The target is a DUF6894 domain-containing protein from the Rhizobium/Agrobacterium group. Its binding site combines a helical surface rich in acidic residues, hydrophobic side chains from helix and strands, and neighbouring loops. The binder is an antibody Fv, numbered sequentially along each chain.

Target sequence: MPHYFFHLITADGTERDDEGINFPDLEKAKADAQSSLSEMASDDMAGGRATKYKGVEIADSQGNVVAKVNVNNSVN

Starting design: VH: QVQLVESGGGVVQPGRSLRLSCASSGFNFNSGAIHWVRQPPGKGLEWVAFIRLDVDEKYYSDSVKGRFTISRDNSKNTVYLQMNSLRAEDTALYYCARSFSESWFAPTPAYWGQGTLVTVSS VL: EIVLTQSPSSLSASVQDRVTITCRASQVIKNRLAWFQQKPGKAPKLLIYAADNLRSGVPSRFRGSGSGTDFTLTISSLQPEDFATYYCQQGYSSLLTFGGGTKVDIK

The predicted pose of the binder on its target:
Amino acid sequence: MPHYFFHLITADGTERDDEGINFPDLEKAKADAQSSLSEMASDDMAGGRATKYKGVEIADSQGNVVAKVNVNNSVN
Amino acid sequence: QVQLVESGGGVVQPGRSLRLSCASSGFNFNSGAIHWVRQPPGKGLEWVAFIRLDVDEKYYSDSVKGRFTISRDNSKNTVYLQMNSLRAEDTALYYCARSFSESWFAPTPAYWGQGTLVTVSS
Amino acid sequence: EIVLTQSPSSLSASVQDRVTITCRASQVIKNRLAWFQQKPGKAPKLLIYAADNLRSGVPSRFRGSGSGTDFTLTISSLQPEDFATYYCQQGYSSLLTFGGGTKVDIK
Repeated sequence: MPHYFFHLITADGTERDDEGINFPDLEKAKADAQSSLSEMASDDMAGGRATKYKGVEIADSQGNVVAKVNVNNSVN
Repeated sequence: QVQLVESGGGVVQPGRSLRLSCASSGFNFNSGAIHWVRQPPGKGLEWVAFIRLDVDEKYYSDSVKGRFTISRDNSKNTVYLQMNSLRAEDTALYYCARSFSESWFAPTPAYWGQGTLVTVSS
Repeated sequence: EIVLTQSPSSLSASVQDRVTITCRASQVIKNRLAWFQQKPGKAPKLLIYAADNLRSGVPSRFRGSGSGTDFTLTISSLQPEDFATYYCQQGYSSLLTFGGGTKVDIK
């Protein structure tokens, strides 16, 4: 099962994911990232805070960025 | 709105079995994870098991491994906990809970039901 | 198994006090730590995830900090509604664990 790394993009830089997690394919990894970013954005909005996380870079086990997910793609 | 409702608790004798249900709504049942977390009366929280909904991977605490089985029925948006060979120390309020991310914040139970009580006594 | 040790196990404090609760992991867990509040007769409520991220509906007087093995929950100005038991929880491992809890009583 493919292993993906989810590097979080913030205003201060990237918070790297050194462990990663298995997903069946890239589309499921992207869906998890979209759902997570939407939840975090809702938390910040409800608290009257600026959105902390701007997006995520999804990397494969070789370190190649295979997708990017931005917070605007996660907000309805 | 994410909602989780546990059922199936009751009073049983040691060595017997029970099946708990976690009926859920308000989220995509093909993603995320559902946990069972228990709390003995007057005591702390103890994680029991979780199932990933995307890949059907299952994880159990050492205290229940081999006796409990987590499963799901996607047609009913329901997760089950089959509890066999019950012991007095399994007496607890059993919560189901849903994490909102598998990828970078680890499985953190963010949405909780109100629990169903299991009492194992002679 | 990753053991989480909370301290203190209980404390009493006055309204508007600064309260600090610690959680120590038996191994490095990076920022994979959450804090929960539980009031009697209620389900646990997620306060903070990934060490320092505040969940919606949680007042800004709650703050999480730490990484690696040492984590802190701080309540900057204790309010009467903060009477509860607090738990840390790690999800670094697929075998999740909770701390033993910290009961906070309001004097």

All structures and binding outcomes here are computer predictions, not measurements. Each step mutates the reference, meaning the best design so far, and is compared with it. Antibody residues are marked heavy or light.

Q: How does predicted affinity change with heavy V55G?

A: It falls. Heavy Val55, in CDR-H2, rests against target Met1 and Pro24. The variant yields no reliable pose, but glycine has no side chain to fill that space and makes loops more flexible, either of which could explain the loss.

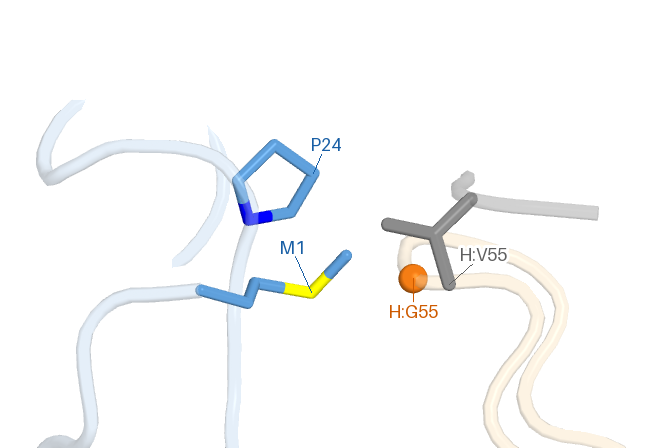
Heavy V55G beside target Met1 and Pro24, with the old side chain in gray, the new residue in orange and target residues in blue. These views use one predicted model apiece and draw its polar contacts as dashes; only those that persist from model to model count as bonds in the text.

Q: Is light R55D predicted to bind better or worse than the reference?

A: Worse. Light Arg55, in CDR-L2, forms salt bridges with Glu39 and Asp43 on the target's helical surface. The variant cannot be placed with confidence, but aspartate would presumably turn that attraction into repulsion.

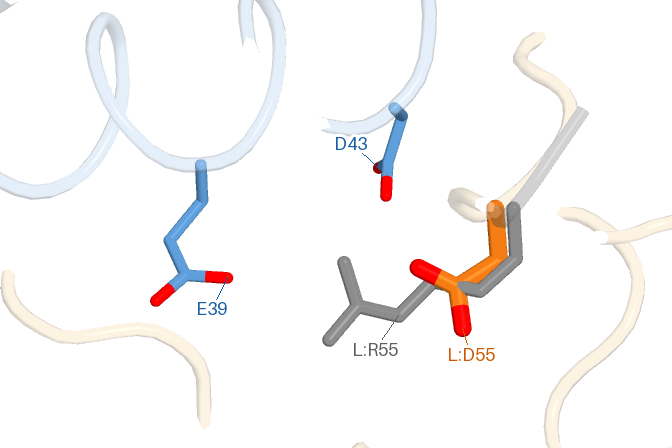
Light R55D laid onto the earlier pose, with target Glu39 and Asp43.

Q: What is the likely effect of heavy R52T?

A: A predicted loss in binding. Heavy Arg52, in CDR-H2, hydrogen-bonds to the backbone of target Asn22. The new contacts are uncertain, though threonine is probably too short to reach that backbone.

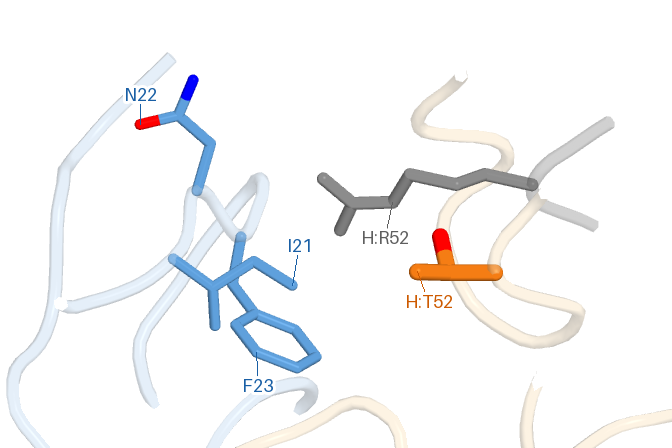
Heavy R52T near target Ile21, Asn22 and Phe23.

Q: Do heavy R52N, heavy S103R and light Y49F together reduce predicted binding?

A: Yes, they reduce it. In the reference, heavy Arg52 bonds to the backbone of target Asn22, while heavy Ser103 in CDR-H3 touches target Phe6 and hydrogen-bonds to Asp32. Light Tyr49, a framework residue, lies against target Met40 and hydrogen-bonds to Asp43.

No dependable pose emerges. Asparagine may lack reach, arginine may crowd the space serine occupies, and phenylalanine lacks tyrosine's hydroxyl, but this step cannot separate their effects.

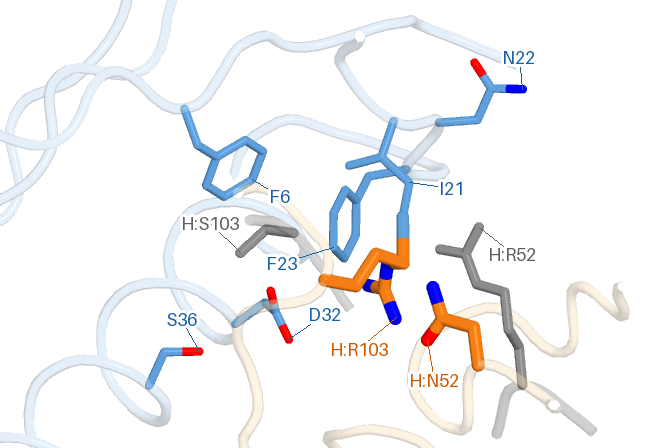
Heavy S103R and R52N among target Phe6, Asn22, Asp32 and Ser36.

Q: What happens to predicted affinity with heavy R52L?

A: It falls. Leucine's side chain cannot donate the hydrogen bond that heavy Arg52 gives to the backbone of target Asn22. The variant's placement is unclear, but together with threonine it suggests that this position needs both length and a donor.

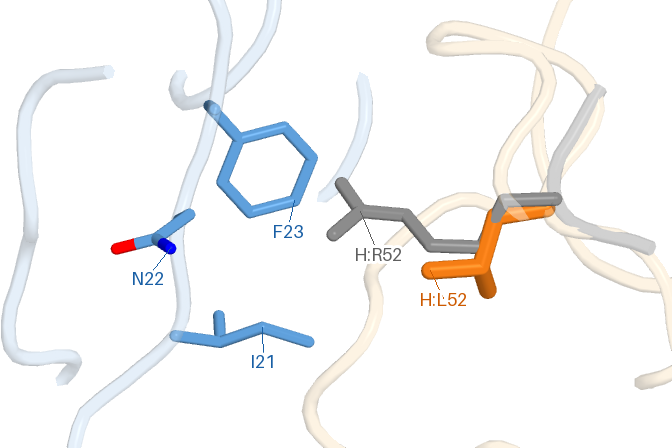
Heavy R52L overlaid on the earlier pose, with target Ile21, Asn22 and Phe23.

Q: Does light R55P leave modelled binding better or worse?

A: Worse. Proline cannot replace the salt bridges from light Arg55 to target Glu39 and Asp43, and it may distort CDR-L2. There is no trustworthy pose to inspect, but losses with both an acidic and a neutral replacement suggest that the positive charge matters.

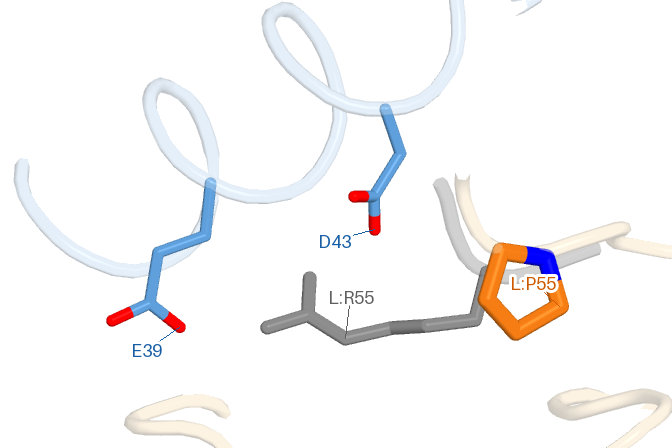
Light R55P beside target Glu39 and Asp43.

Q: What is heavy F100I likely to do?

A: It brings a predicted gain in binding. At this CDR-H3 position, isoleucine leans on target Glu39 just as phenylalanine does. Nearby, heavy Ser103 gains a hydrogen bond to target Ser36, and heavy Phe105 trades contact with target Tyr53 for Ser36. The smaller side chain may let the loop settle differently against the helix. This design becomes the reference.

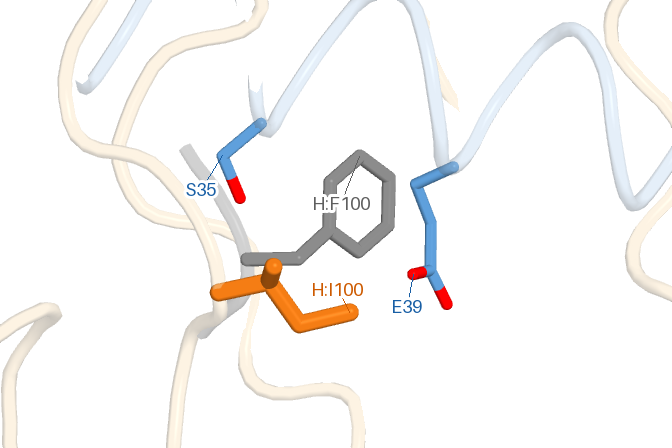
Heavy F100I with target Ser35 and Glu39.

Q: Does combining heavy V55G, heavy F105N and light N53V reduce computed binding?

A: Yes. In the reference, heavy Val55 touches target Met1 and Pro24, heavy Phe105 in CDR-H3 covers target Ser36 and Met40, and light Asn53 in CDR-L2 hydrogen-bonds to target Tyr53. The mutations plausibly remove both hydrophobic packing and a polar bond, though the resulting pose is uncertain. Heavy V55G is unfavorable alone in the starting design, so the other two cannot be judged from this result.

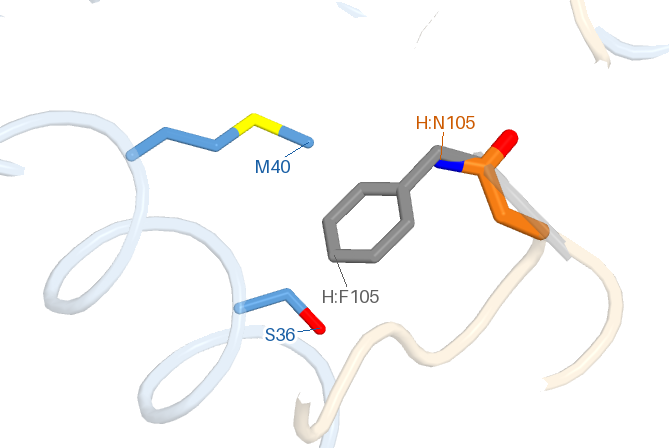
Heavy F105N next to target Ser36 and Met40.

Q: How does predicted affinity respond to heavy E102R?

A: It falls sharply. Heavy Glu102, in CDR-H3, hydrogen-bonds to target Asp32 through its own backbone, which arginine could do in principle. That contact therefore does not explain the loss, and the variant gives no reliable structure.

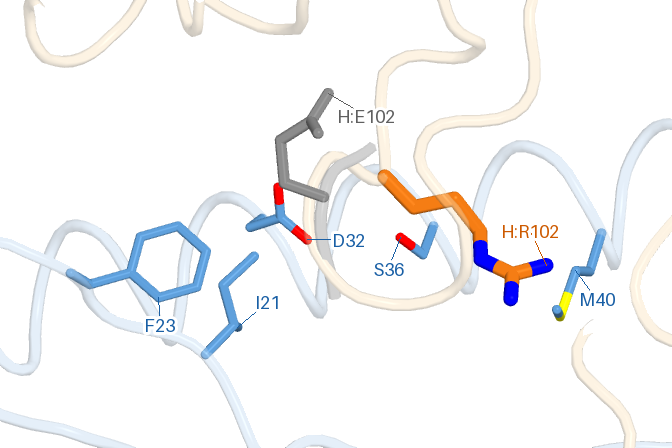
Heavy E102R laid onto the earlier pose, with target Ile21, Phe23, Asp32, Ser36 and Met40.

Q: Is heavy D54I expected to bind better or worse than the reference?

A: Far better. Heavy Asp54, in CDR-H2, only grazes target Phe23 and Lys28, whereas isoleucine packs against both and against Pro24. The two rings and the hydrocarbon stem of the lysine probably suit a nonpolar partner better than a carboxylate, which is costly to strip of water.

The gain comes despite lost hydrogen bonds from heavy Ser103 to target Ser36 and from the light Ser56 side chain to target Asp43. The reference now carries heavy D54I and F100I.

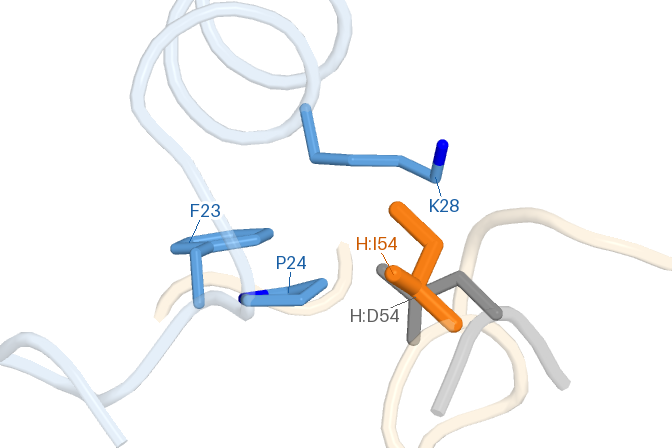
Heavy D54I with target Phe23, Pro24 and Lys28.

Q: What is the likely effect of heavy E102R on this reference?

A: A large predicted loss in binding. Heavy Glu102 still makes its backbone hydrogen bond to target Asp32, and the arginine variant again has no convincing pose. The added packing in CDR-H2 apparently cannot compensate.

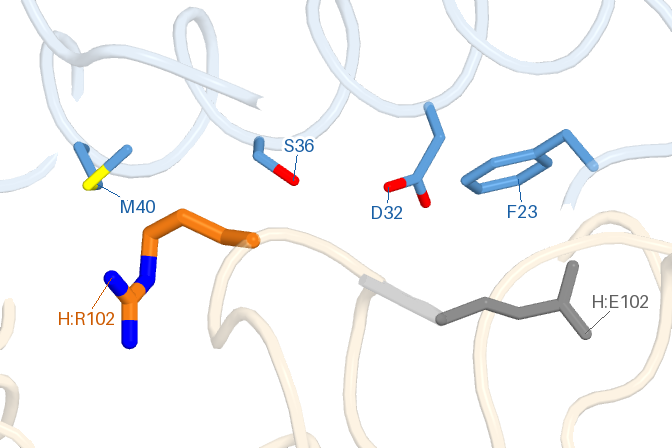
Heavy E102R superimposed on the earlier pose, with target Phe23, Asp32, Ser36 and Met40.

Q: Does light Y49V reduce predicted binding?

A: Yes, greatly. Light Tyr49 lies against target Met40 and Asp43 and hydrogen-bonds to the latter. Valine keeps no consistent contact with the target, and the pose shifts. Although it belongs to the framework, this tyrosine seems to help position the antibody by spanning a gap that valine cannot.

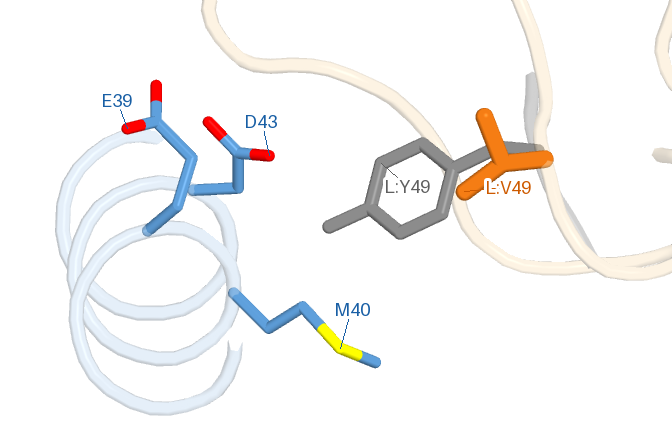
Light Y49V near target Glu39, Met40 and Asp43.

Q: What change in predicted affinity follows heavy S101E?

A: It drops steeply. Heavy Ser101, in CDR-H3, hydrogen-bonds to target Asp32 and Ser36. The variant's contacts are unresolved, but glutamate would put a longer, negative side chain near an aspartate, so crowding and repulsion are both plausible.

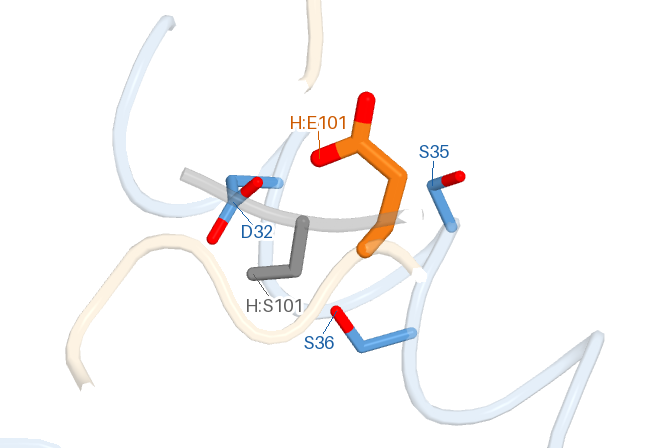
Heavy S101E laid onto the earlier pose, with target Asp32, Ser35 and Ser36.

Q: Does heavy V55R make computed binding better or worse?

A: Far worse. Heavy Val55 fits against the nonpolar Met1 and Pro24 of the target, and with arginine the complex cannot be modelled confidently. Taken with the glycine result, this suggests a spot that needs filling but is ill suited to a long, charged side chain.

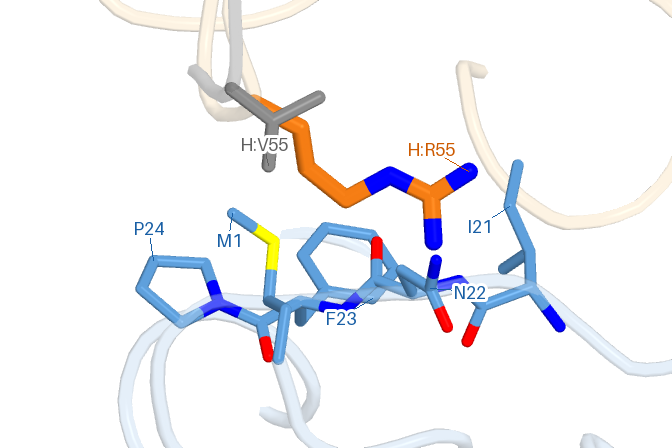
Heavy V55R overlaid on the earlier pose, with target Met1 and Ile21 through Pro24.

Q: What is the likely joint effect of heavy V55T, light A50G and light S56M?

A: A predicted gain in binding. Heavy Thr55, similar in shape to valine, keeps contact with target Met1 but loses Pro24. In CDR-L2, light Ala50 only brushes target Tyr53, and glycine makes no lasting contact. Light Met56 retains serine's backbone hydrogen bond and packing with target Asp43, and extends to Ser42 and Ala46.

Elsewhere, light Asn53 gains hydrogen bonds to target Lys52 and Tyr53, light Arg55 gains packing against target Asp43, and heavy Ser101 loses its bond to target Asp32. Methionine's wider reach may contribute, but no mutation is isolated here. All three pass into the reference.

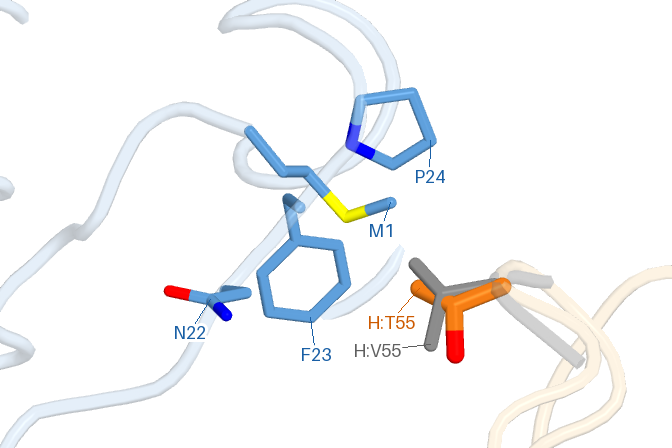
Heavy V55T beside target Met1, Asn22, Phe23 and Pro24.

Q: Does heavy I100F reduce modelled binding?

A: No, it holds about steady. The restored phenylalanine touches target Glu39, as isoleucine does, and also reaches Met40. Isoleucine's earlier advantage may therefore depend on the rest of the interface. The reference keeps heavy Ile100.

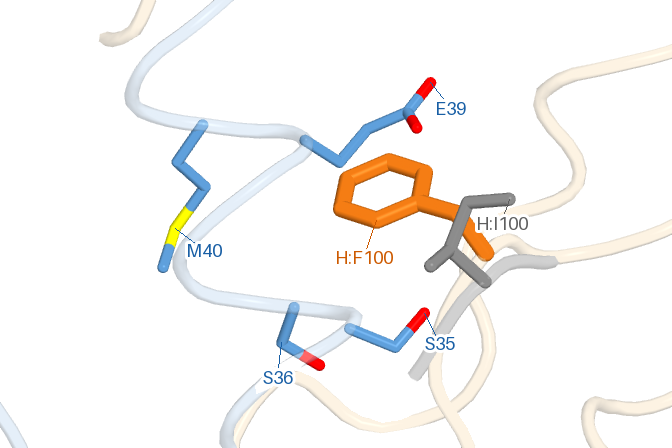
Heavy I100F with target Ser35, Ser36, Glu39 and Met40.

Q: How does heavy E102R change predicted affinity in the current reference?

A: It falls sharply again. The backbone hydrogen bond from heavy position 102 moves from target Asp32 to Ser36, against which the arginine also packs. Heavy Ser101 gains contacts with target Ser35 and Glu39. Meanwhile, heavy Arg52 loses its bond to target Asn22, heavy Ser103 leaves target Phe6, and heavy Trp104 leaves target Leu37.

Arginine appears to displace CDR-H3 along the helix at the expense of existing contacts. An acidic target surface does not guarantee that added positive charge helps.

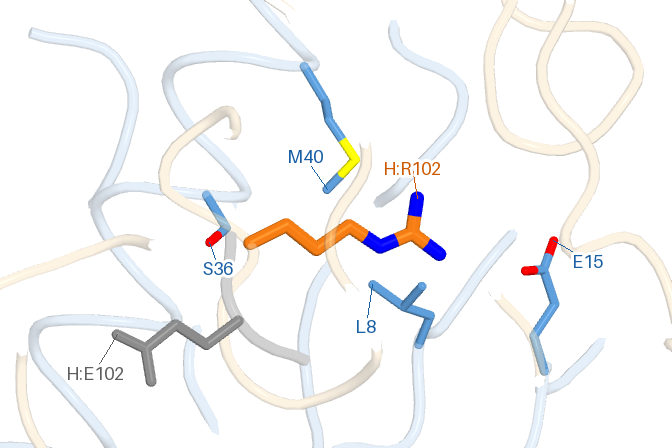
Heavy E102R with the old binder laid onto the new pose, showing target Leu8, Glu15, Ser36 and Met40.

Q: Is heavy E57Q predicted to bind better or worse than the reference?

A: Worse. At this CDR-H2 position, glutamate and glutamine both just skim target Asn22. Farther away, heavy Trp104 loses packing with target Leu37, and light Arg55 with target Asp43. The local contacts do not explain the result.

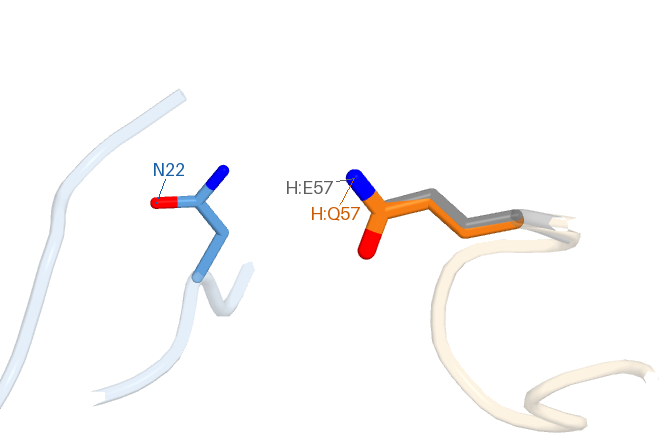
Heavy E57Q beside target Asn22.

The best design overall carries heavy D54I, V55T and F100I with light A50G and S56M. It is predicted to bind far better than the start, and its interface is modelled with confidence.

Final design: VH: QVQLVESGGGVVQPGRSLRLSCASSGFNFNSGAIHWVRQPPGKGLEWVAFIRLITDEKYYSDSVKGRFTISRDNSKNTVYLQMNSLRAEDTALYYCARSISESWFAPTPAYWGQGTLVTVSS VL: EIVLTQSPSSLSASVQDRVTITCRASQVIKNRLAWFQQKPGKAPKLLIYGADNLRMGVPSRFRGSGSGTDFTLTISSLQPEDFATYYCQQGYSSLLTFGGGTKVDIK

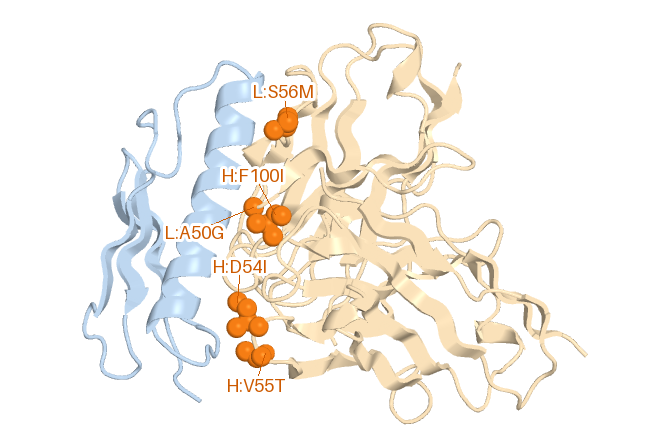
The final complex, with the target in pale blue, the antibody in pale orange and side chains that differ from the start as orange spheres.

The predictions favor a binder that pairs hydrophobic packing with well-placed polar contacts. Heavy Trp104, never mutated here, nestles among target Phe6, Leu8, Leu37, Met40 and Val56, with heavy Phe105 alongside. In the same loop, the favored choices are a small serine at heavy 101, glutamate over arginine at heavy 102, and either isoleucine or phenylalanine at heavy 100. CDR-H2 does best with a long hydrogen-bond donor at heavy 52, a hydrophobic side chain at heavy 54 and a compact, branched one at heavy 55.

Around target Glu39, Met40 and Asp43, the predictions favor the ring and hydroxyl of light Tyr49 and the positive charge of light Arg55. Light Gly50 and Met56 are supported only in combination with heavy Thr55. The changes to avoid are shortening heavy Arg52 or light Tyr49, removing the positive charge at light 55, neutralizing heavy Glu57, and placing glycine or arginine at heavy 55, glutamate at heavy 101 or arginine at heavy 102.